Student: The target is a bacterial DUF4258 domain-containing protein: MPVAASYLFEVSTPLGFLVRTTASYWALIEEKHPEIAGQQVEVQTCLRSPEQIRQSKQESTVYLFYRSRPPYHLCVIVKRLNDTGFVITCYVTDKIKEGDKIWPTSE

The starting nanobody, numbered sequentially, is: QVQLQESGGGLVEAGGSLRLSCLGSGLFLSLIELGWFRQAPGKEREFVASILSVGSATNYADSVKGRFTISRDNAKNTVYLQMSSLKPEDTAVYYCAGGAPYEEVVWGQGTQVTVSS

Here is the predicted structure of the unmutated complex.
């Protein structure tokens, strides 16, 4: 039986799983981070084509996707559950300090 | 199931200080970002501050920067909002909220803060 879930977007990531969010959750993100308002395309691009992905040291199912947004960076935080993930939050930052880099891989 | 309960609101004179608490129960650590929002009568709800559960990043609305501090104590399942230099325009119901797994949003019941001039 199909689930009556409606997603605002669902995108592939370089880690091989899909990431998605809903309209209601996205509205909360925009309220918490007004600099993200209207930036759905940029967030999707960051998930699809990040410049680097880091994994949280405190929670191994949490990933931080970074993409340049000069003079800052866009960070999209994702929680992976099984073979899918969902957006937890996103924001603009001047620093990339959290987690351990896991992608792209070196050699 | 995660539940959030605010406390610490009350009446305070302008220039005073107040500390709000948001006690979480259930899967509190699954809330990756927790935040405070407020709503004054006849106005739209507005963002106040947020803090990530993993790491130390905080975010503040421009109207409260330098006056409010958000913090968390994961051992106590609690997020705090320390408010100082309070102004009458800070009068509102303050809500704690966060994202839970599976794209759910969890809200507390709210605590009233009233700042007299």
């Amino acid at each position: 039986m199909p689930v009556a879930a409606s997603y605002l977007f669902e995108v592939s990531t370089p880690l091989g799983f899909l990431v998605r969010t809903t309209a209601s959750y996205w509205a909360l993100i925009e309220e918490k981070h007004p600099e993200i308002a209207g930036q759905q395309v940029e967030v999707q691009t960051c998930l699809r084509s990040p410049e680097q992905i880091r994994q949280s040291k405190q929670e191994s199912t949490v990933y931080l996707f970074y993409r340049s947004r000069p003079p800052y960076h866009l960070c999209v935080i994702v929680k992976r559950l099984n073979d899918t993930g969902f957006v937890i939050t996103c924001y603009v930052t001047d620093k990339i300090k959290e987690g351990d880099k896991i992608w792209p891989t070196s050699e | 199931q995660v539940q959030l309960q605010e406390s610490g609101g009350g009446l305070v004179e302008a220039g005073g200080s107040l500390r709000l608490s948001c006690l979480g129960s259930g899967l509190f650590l699954s809330l990756i970002e927790l935040g405070w929002f407020r709503q004054a009568p006849g106005k739209e709800r507005e963002f106040v501050a947020s803090i990530l559960s993993v790491g130390s990043a905080t975010n503040y609305a421009d109207s409260v920067k330098g006056r409010f501090t958000i913090s968390r104590d994961n051992a106590k399942n609690t997020v705090y909002l320390q408010m100082s230099s309070l102004k009458p325009e800070d009068t509102a119901v303050y809500y704690c909220a966060g994202g839970a797994p599976y794209e759910e949003v969890v809200w507390g019941q709210g605590t009233q803060v009233t700042v007299s001039s």

Tutor: All structures and binding effects here are computed estimates that only experiments could confirm.

Student: What does L52F/Y102D do to the nanobody?

Tutor: It is predicted to impair binding. In the template, L52 in CDR2 rests against the target's I77 and Y91, and Y102 in CDR3 against target L81. The variant has no reliable pose, so neither the bulkier ring nor the new charge can be singled out.

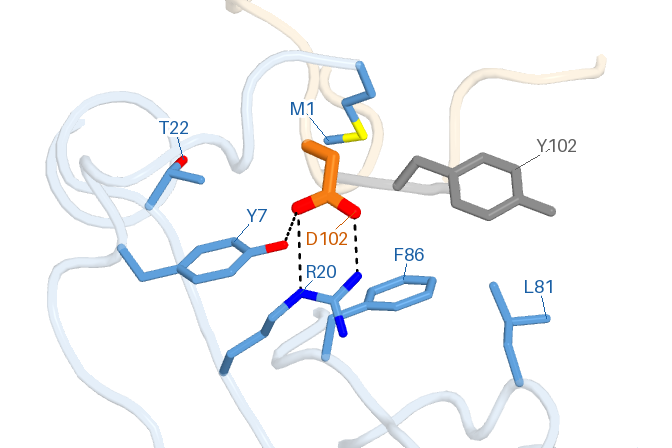
Y102D near target Y7, R20, L81 and F86, with the old side chain gray, the new one orange and target residues blue. In every panel, a dashed line is a polar contact in that particular model; a bond that most other predictions lack is treated as absent in the text.

Student: What about N59Y/G99K?

Tutor: That pair ranks worse. N59 in CDR2 hydrogen-bonds to target H33 and the backbone of target K32, while G99 in CDR3 only grazes target Y25. Both replacements need more room, but the variant's placement is too uncertain to show crowding.

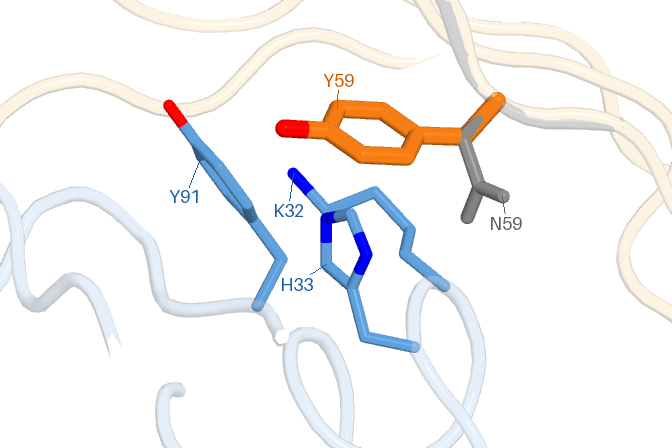
N59Y overlaid on the earlier design's pose, near target K32, H33 and Y91.

Student: And I32L/N59D?

Tutor: It comes out ahead in the prediction and becomes the template. Residue 32 in CDR1 trades target I88 for F86. D59 gives up the asparagine's hydrogen bonds and lies against target K32, where a negative charge plausibly suits. Binder S50 gains a hydrogen bond to that lysine, P101 meets target F86 and V105 meets target S24, while E33 loses target T89 and F37 loses target K32. The credit belongs to the pair.

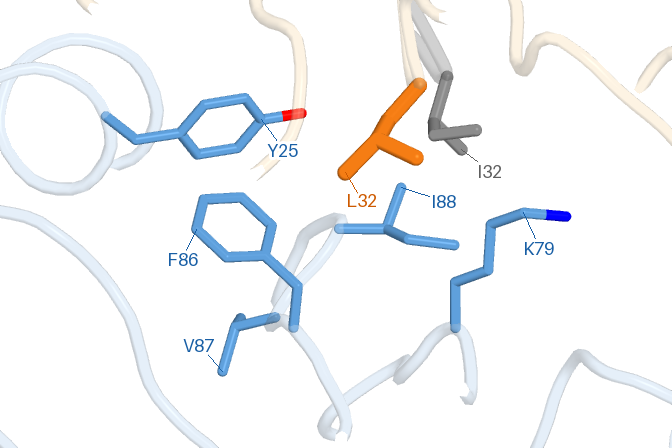
I32L, with the old binder overlaid on the new pose, near target Y25, F86 and I88.

Student: How does Y102W fare?

Tutor: It ranks worse. In this template, Y102 touches the target's Y7, R20, L81 and F86, and hydrogen-bonds to T84 and the backbones of A5 and G85. Tryptophan is larger and lacks the hydroxyl, so it may fit poorly, though no dependable pose confirms that.

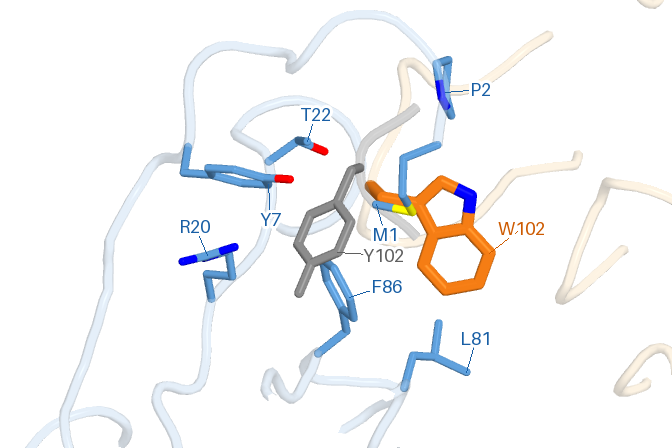
Y102W among target Y7, R20, L81 and F86.

Student: What happens with G55S/P101Q?

Tutor: Predicted binding is impaired, and the docking is unresolved. G55 in CDR2 only brushes target Q58, whereas P101 in CDR3 sits on target L81 and F86. A flexible, polar glutamine may suit that greasy patch less well, but the serine could also contribute.

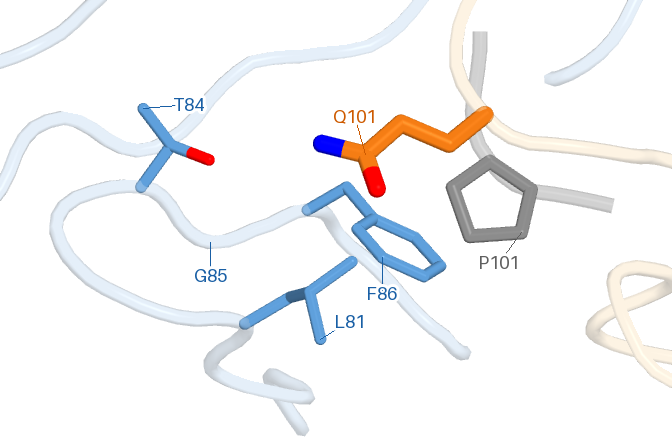
P101Q beside target L81 and F86.

Student: Then G98K/Y102P?

Tutor: This one comes out behind in the prediction, with no settled pose. G98 in CDR3 has no lasting target contact, so lysine might disturb the loop itself. Proline at 102 removes both the aromatic ring and the backbone NH, a hydrogen-bond donor.

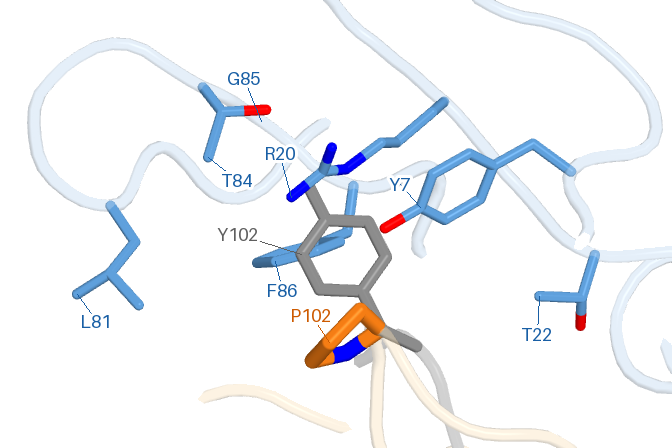
Y102P near target Y7, R20, T84 and F86.

Student: What does G55Q/P101L give?

Tutor: It ranks worse. Leucine keeps position 101 hydrophobic, as target L81 and F86 would seem to prefer, so proline's rigidity may matter too. That is tentative, since the variant cannot be placed reliably and G55 changes as well.

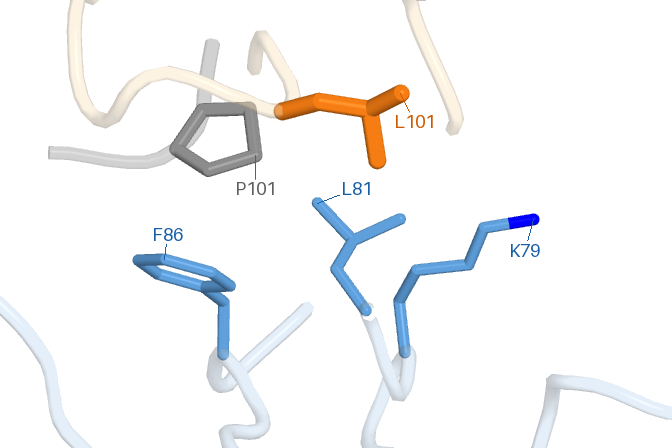
P101L near target K79, L81 and F86.

Student: How about L32Q/G98T?

Tutor: It falls far behind in the prediction. Glutamine puts a polar amide where L32 meets target F86, and threonine adds a branched side chain in place of glycine. Either could hurt, and no trustworthy pose emerges.

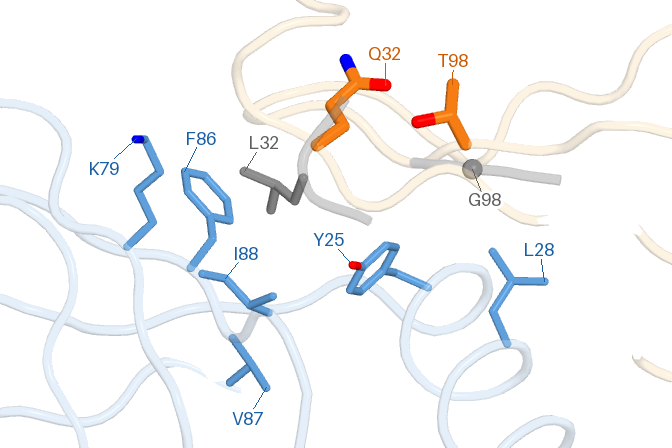
L32Q/G98T near target Y25, L28, F86 and I88.

Student: And P101T/V105T?

Tutor: That is predicted to impair binding severely. P101 covers target L81 and F86, and V105 in CDR3 nestles against the target helix at S24, Y25 and L28. The new contacts are unclear, but hydroxyls may be costly at these largely nonpolar sites.

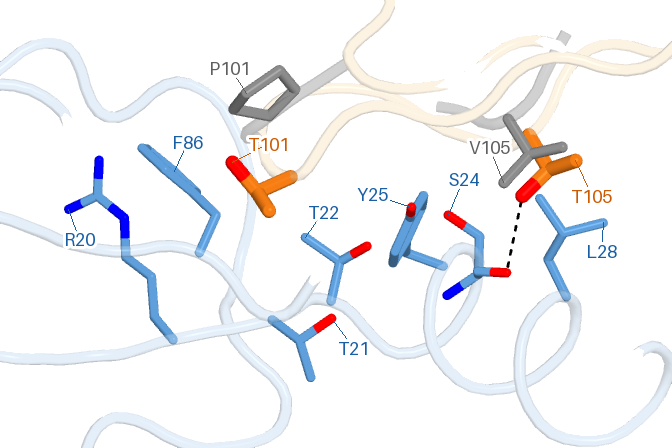
P101T/V105T near target S24, Y25, L28 and F86.

Student: What comes of Y102A/E104N?

Tutor: The pair ranks worse. Alanine removes the tyrosine's broad contact surface without offering a polar group in return, and asparagine removes a CDR3 charge that only skims target S24. With the pose uncertain, their effects cannot be separated.

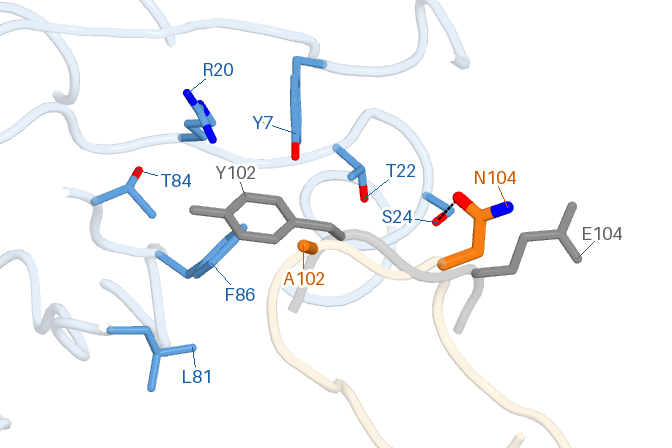
Y102A/E104N near target Y7, R20, S24 and F86.

Student: Where does L32I/G55N land?

Tutor: It ranks about level, so the template stays. I32 touches both F86 and I88 on the target, N55 finds no steady partner, and binder E33 gains a hydrogen bond to target Y25. Either hydrophobic isomer seems acceptable at 32.

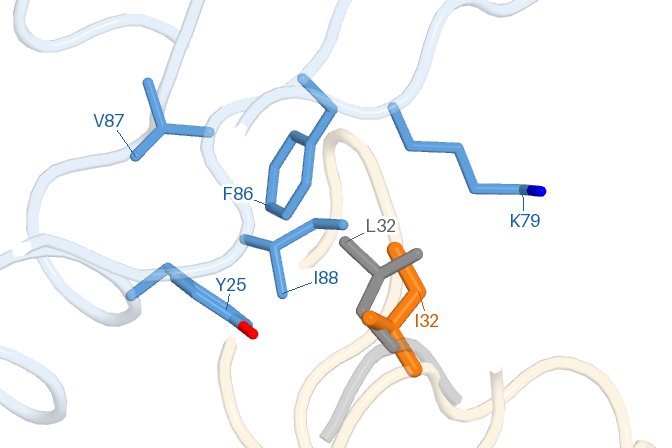
L32I beside target F86 and I88.

Student: What does G99R do?

Tutor: Alone, it is predicted to impair binding sharply. G99 lies just within reach of target Y25, and the arginine variant has no convincing pose. I infer that this spot needs glycine's small size or backbone freedom.

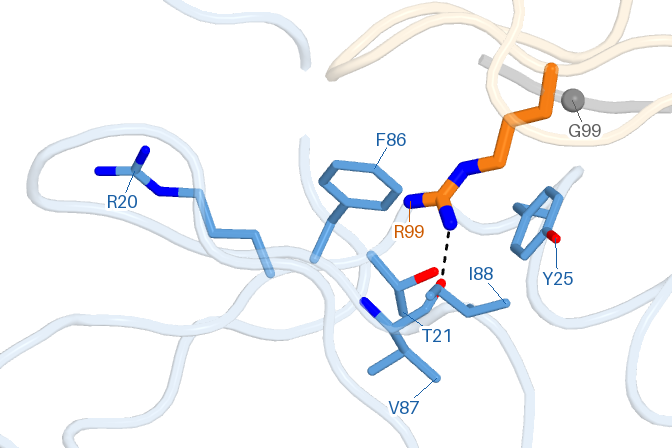
G99R near target R20, Y25 and F86.

Student: How does L32D/P101A do?

Tutor: It ranks far worse. Both template residues lean on target F86. Aspartate would bring a charge against that ring, and alanine would cover less of it, although the modelled complex is too doubtful to verify either.

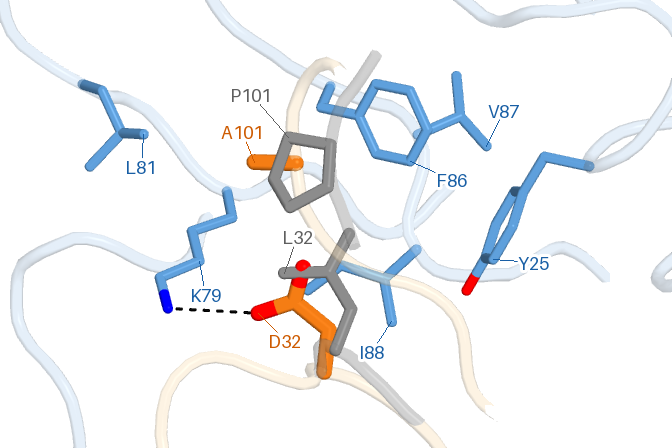
L32D/P101A near target L81, F86 and I88.

Student: And E33D/A100W?

Tutor: The prediction puts it far behind, without a clear binding arrangement. E33 in CDR1 forms a salt bridge with target K32, and aspartate keeps the charge with less reach. A100 in CDR3 hardly contacts target F86, but that need not mean there is room for tryptophan.

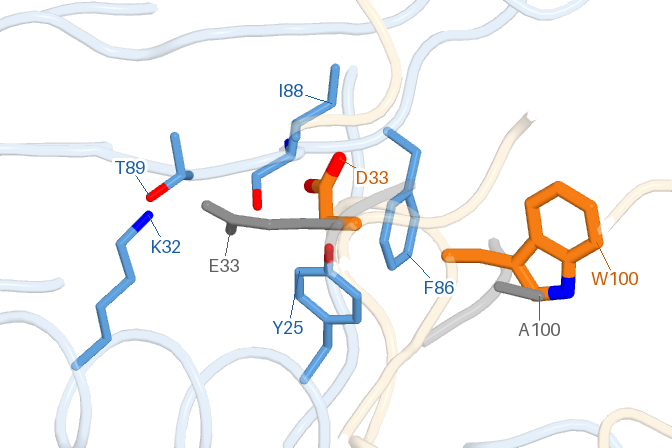
E33D/A100W overlaid on the earlier design's pose, near target Y25, K32 and F86.

Student: What about Y102D by itself?

Tutor: It is predicted to improve binding greatly and becomes the template. D102 gives up the tyrosine's hydrogen bonds and its contact with target L81, still touches target Y7 and F86, and forms a salt bridge with target R20. That charge pairing probably outweighs the losses. The first step included this mutation, but with L52F and on another template, either of which could have masked its value.

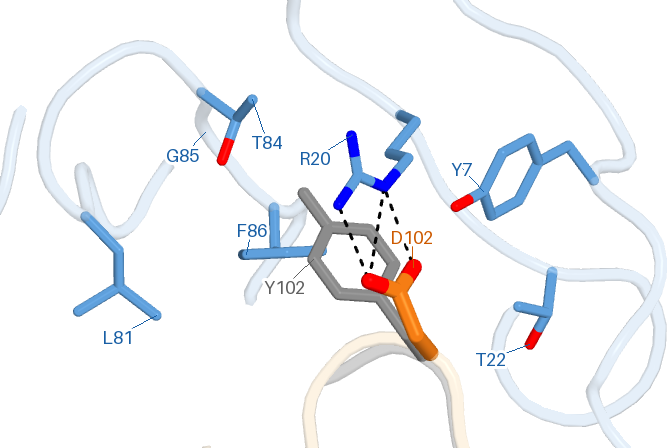
Y102D near target Y7, R20 and F86.

Student: What is the result for G98A/P101A?

Tutor: It ranks much worse. G98 lightly touches target L28, while A98 holds no stable contact. A101 barely reaches target L81 and F86, where proline sits snugly. Lost packing is a plausible cause, as is a change in loop shape from either mutation.

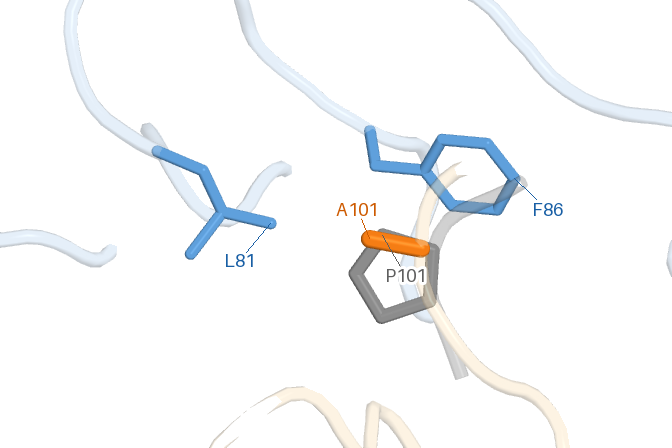
P101A beside target L81 and F86.

Student: How does E33D/G55L turn out?

Tutor: It comes out ahead in the prediction and is carried forward. D33 keeps the salt bridge with target K32. Where glycine only grazed target Q58, L55 lies on target V62 and I77, and binder L52 and V54 gain target I88 and V62 respectively. Binder L32 and V105 lose target Y25, and D59 loses target K32. The added hydrophobic contact in CDR2 may explain the gain, though neither mutation is tested alone.

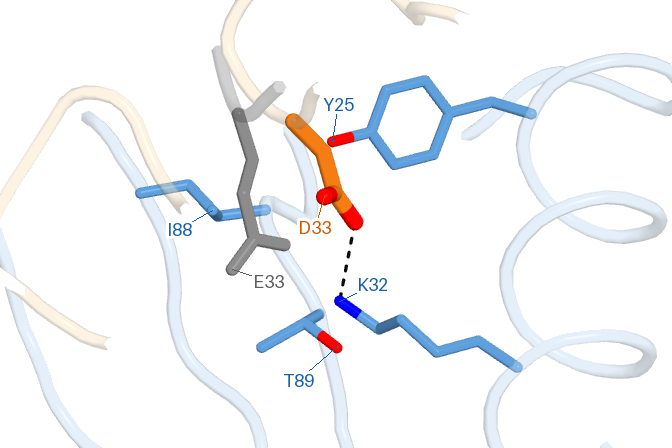
E33D near target Y25, K32 and T89.

Student: And G99A/D102E?

Tutor: That is predicted to impair binding heavily. A99 presses on target Y25. The longer E102 hydrogen-bonds to target Y7 and touches F86, but loses the R20 salt bridge. Binder L32 also loses target F86 and V105 its backbone hydrogen bond to target S24, while L52 gains target T89 and W107 gains target L28. The missing salt bridge and the loss of glycine are both suspects.

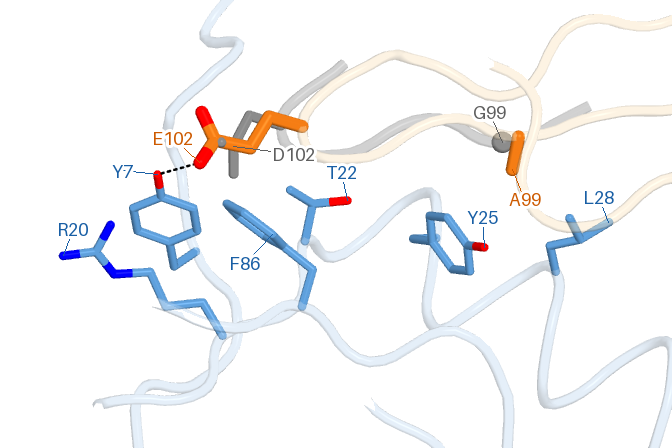
G99A/D102E near target Y7, R20, Y25 and F86.

Student: Which design is best overall?

Tutor: The template carrying I32L/E33D/G55L/N59D/Y102D. It ranks far better than the start, with moderate confidence in its predicted interface: QVQLQESGGGLVEAGGSLRLSCLGSGLFLSLLDLGWFRQAPGKEREFVASILSVLSATDYADSVKGRFTISRDNAKNTVYLQMSSLKPEDTAVYYCAGGAPDEEVVWGQGTQVTVSS

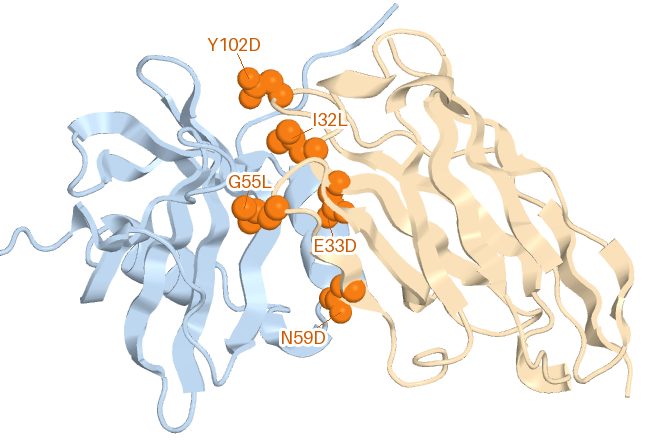
The final complex, with the target pale blue, the binder pale orange and side chains that differ from the start as orange spheres.

Student: So what does this target want from a binder?

Tutor: The predictions favor charged partners around hydrophobic contacts. Aspartate at binder 102, paired with target R20, has the clearest support. An acid at 33 meets target K32, and framework R45 pairs with target E31.

They also favor leucine or isoleucine at 32 and proline at 101 against target F86, with L52, V54 and L55 covering the target's I88, V62 and I77. Along the target helix, V105 and framework F37 cover L28, F47 rests on K32, and E104 and the V105 backbone hydrogen-bond to S24.

They disfavor arginine at 99 and tryptophan at 102. Replacing G98, G99 or P101, making 32 or 105 polar, and lengthening D102 to glutamate also look worth avoiding, though most of that evidence comes from paired mutations.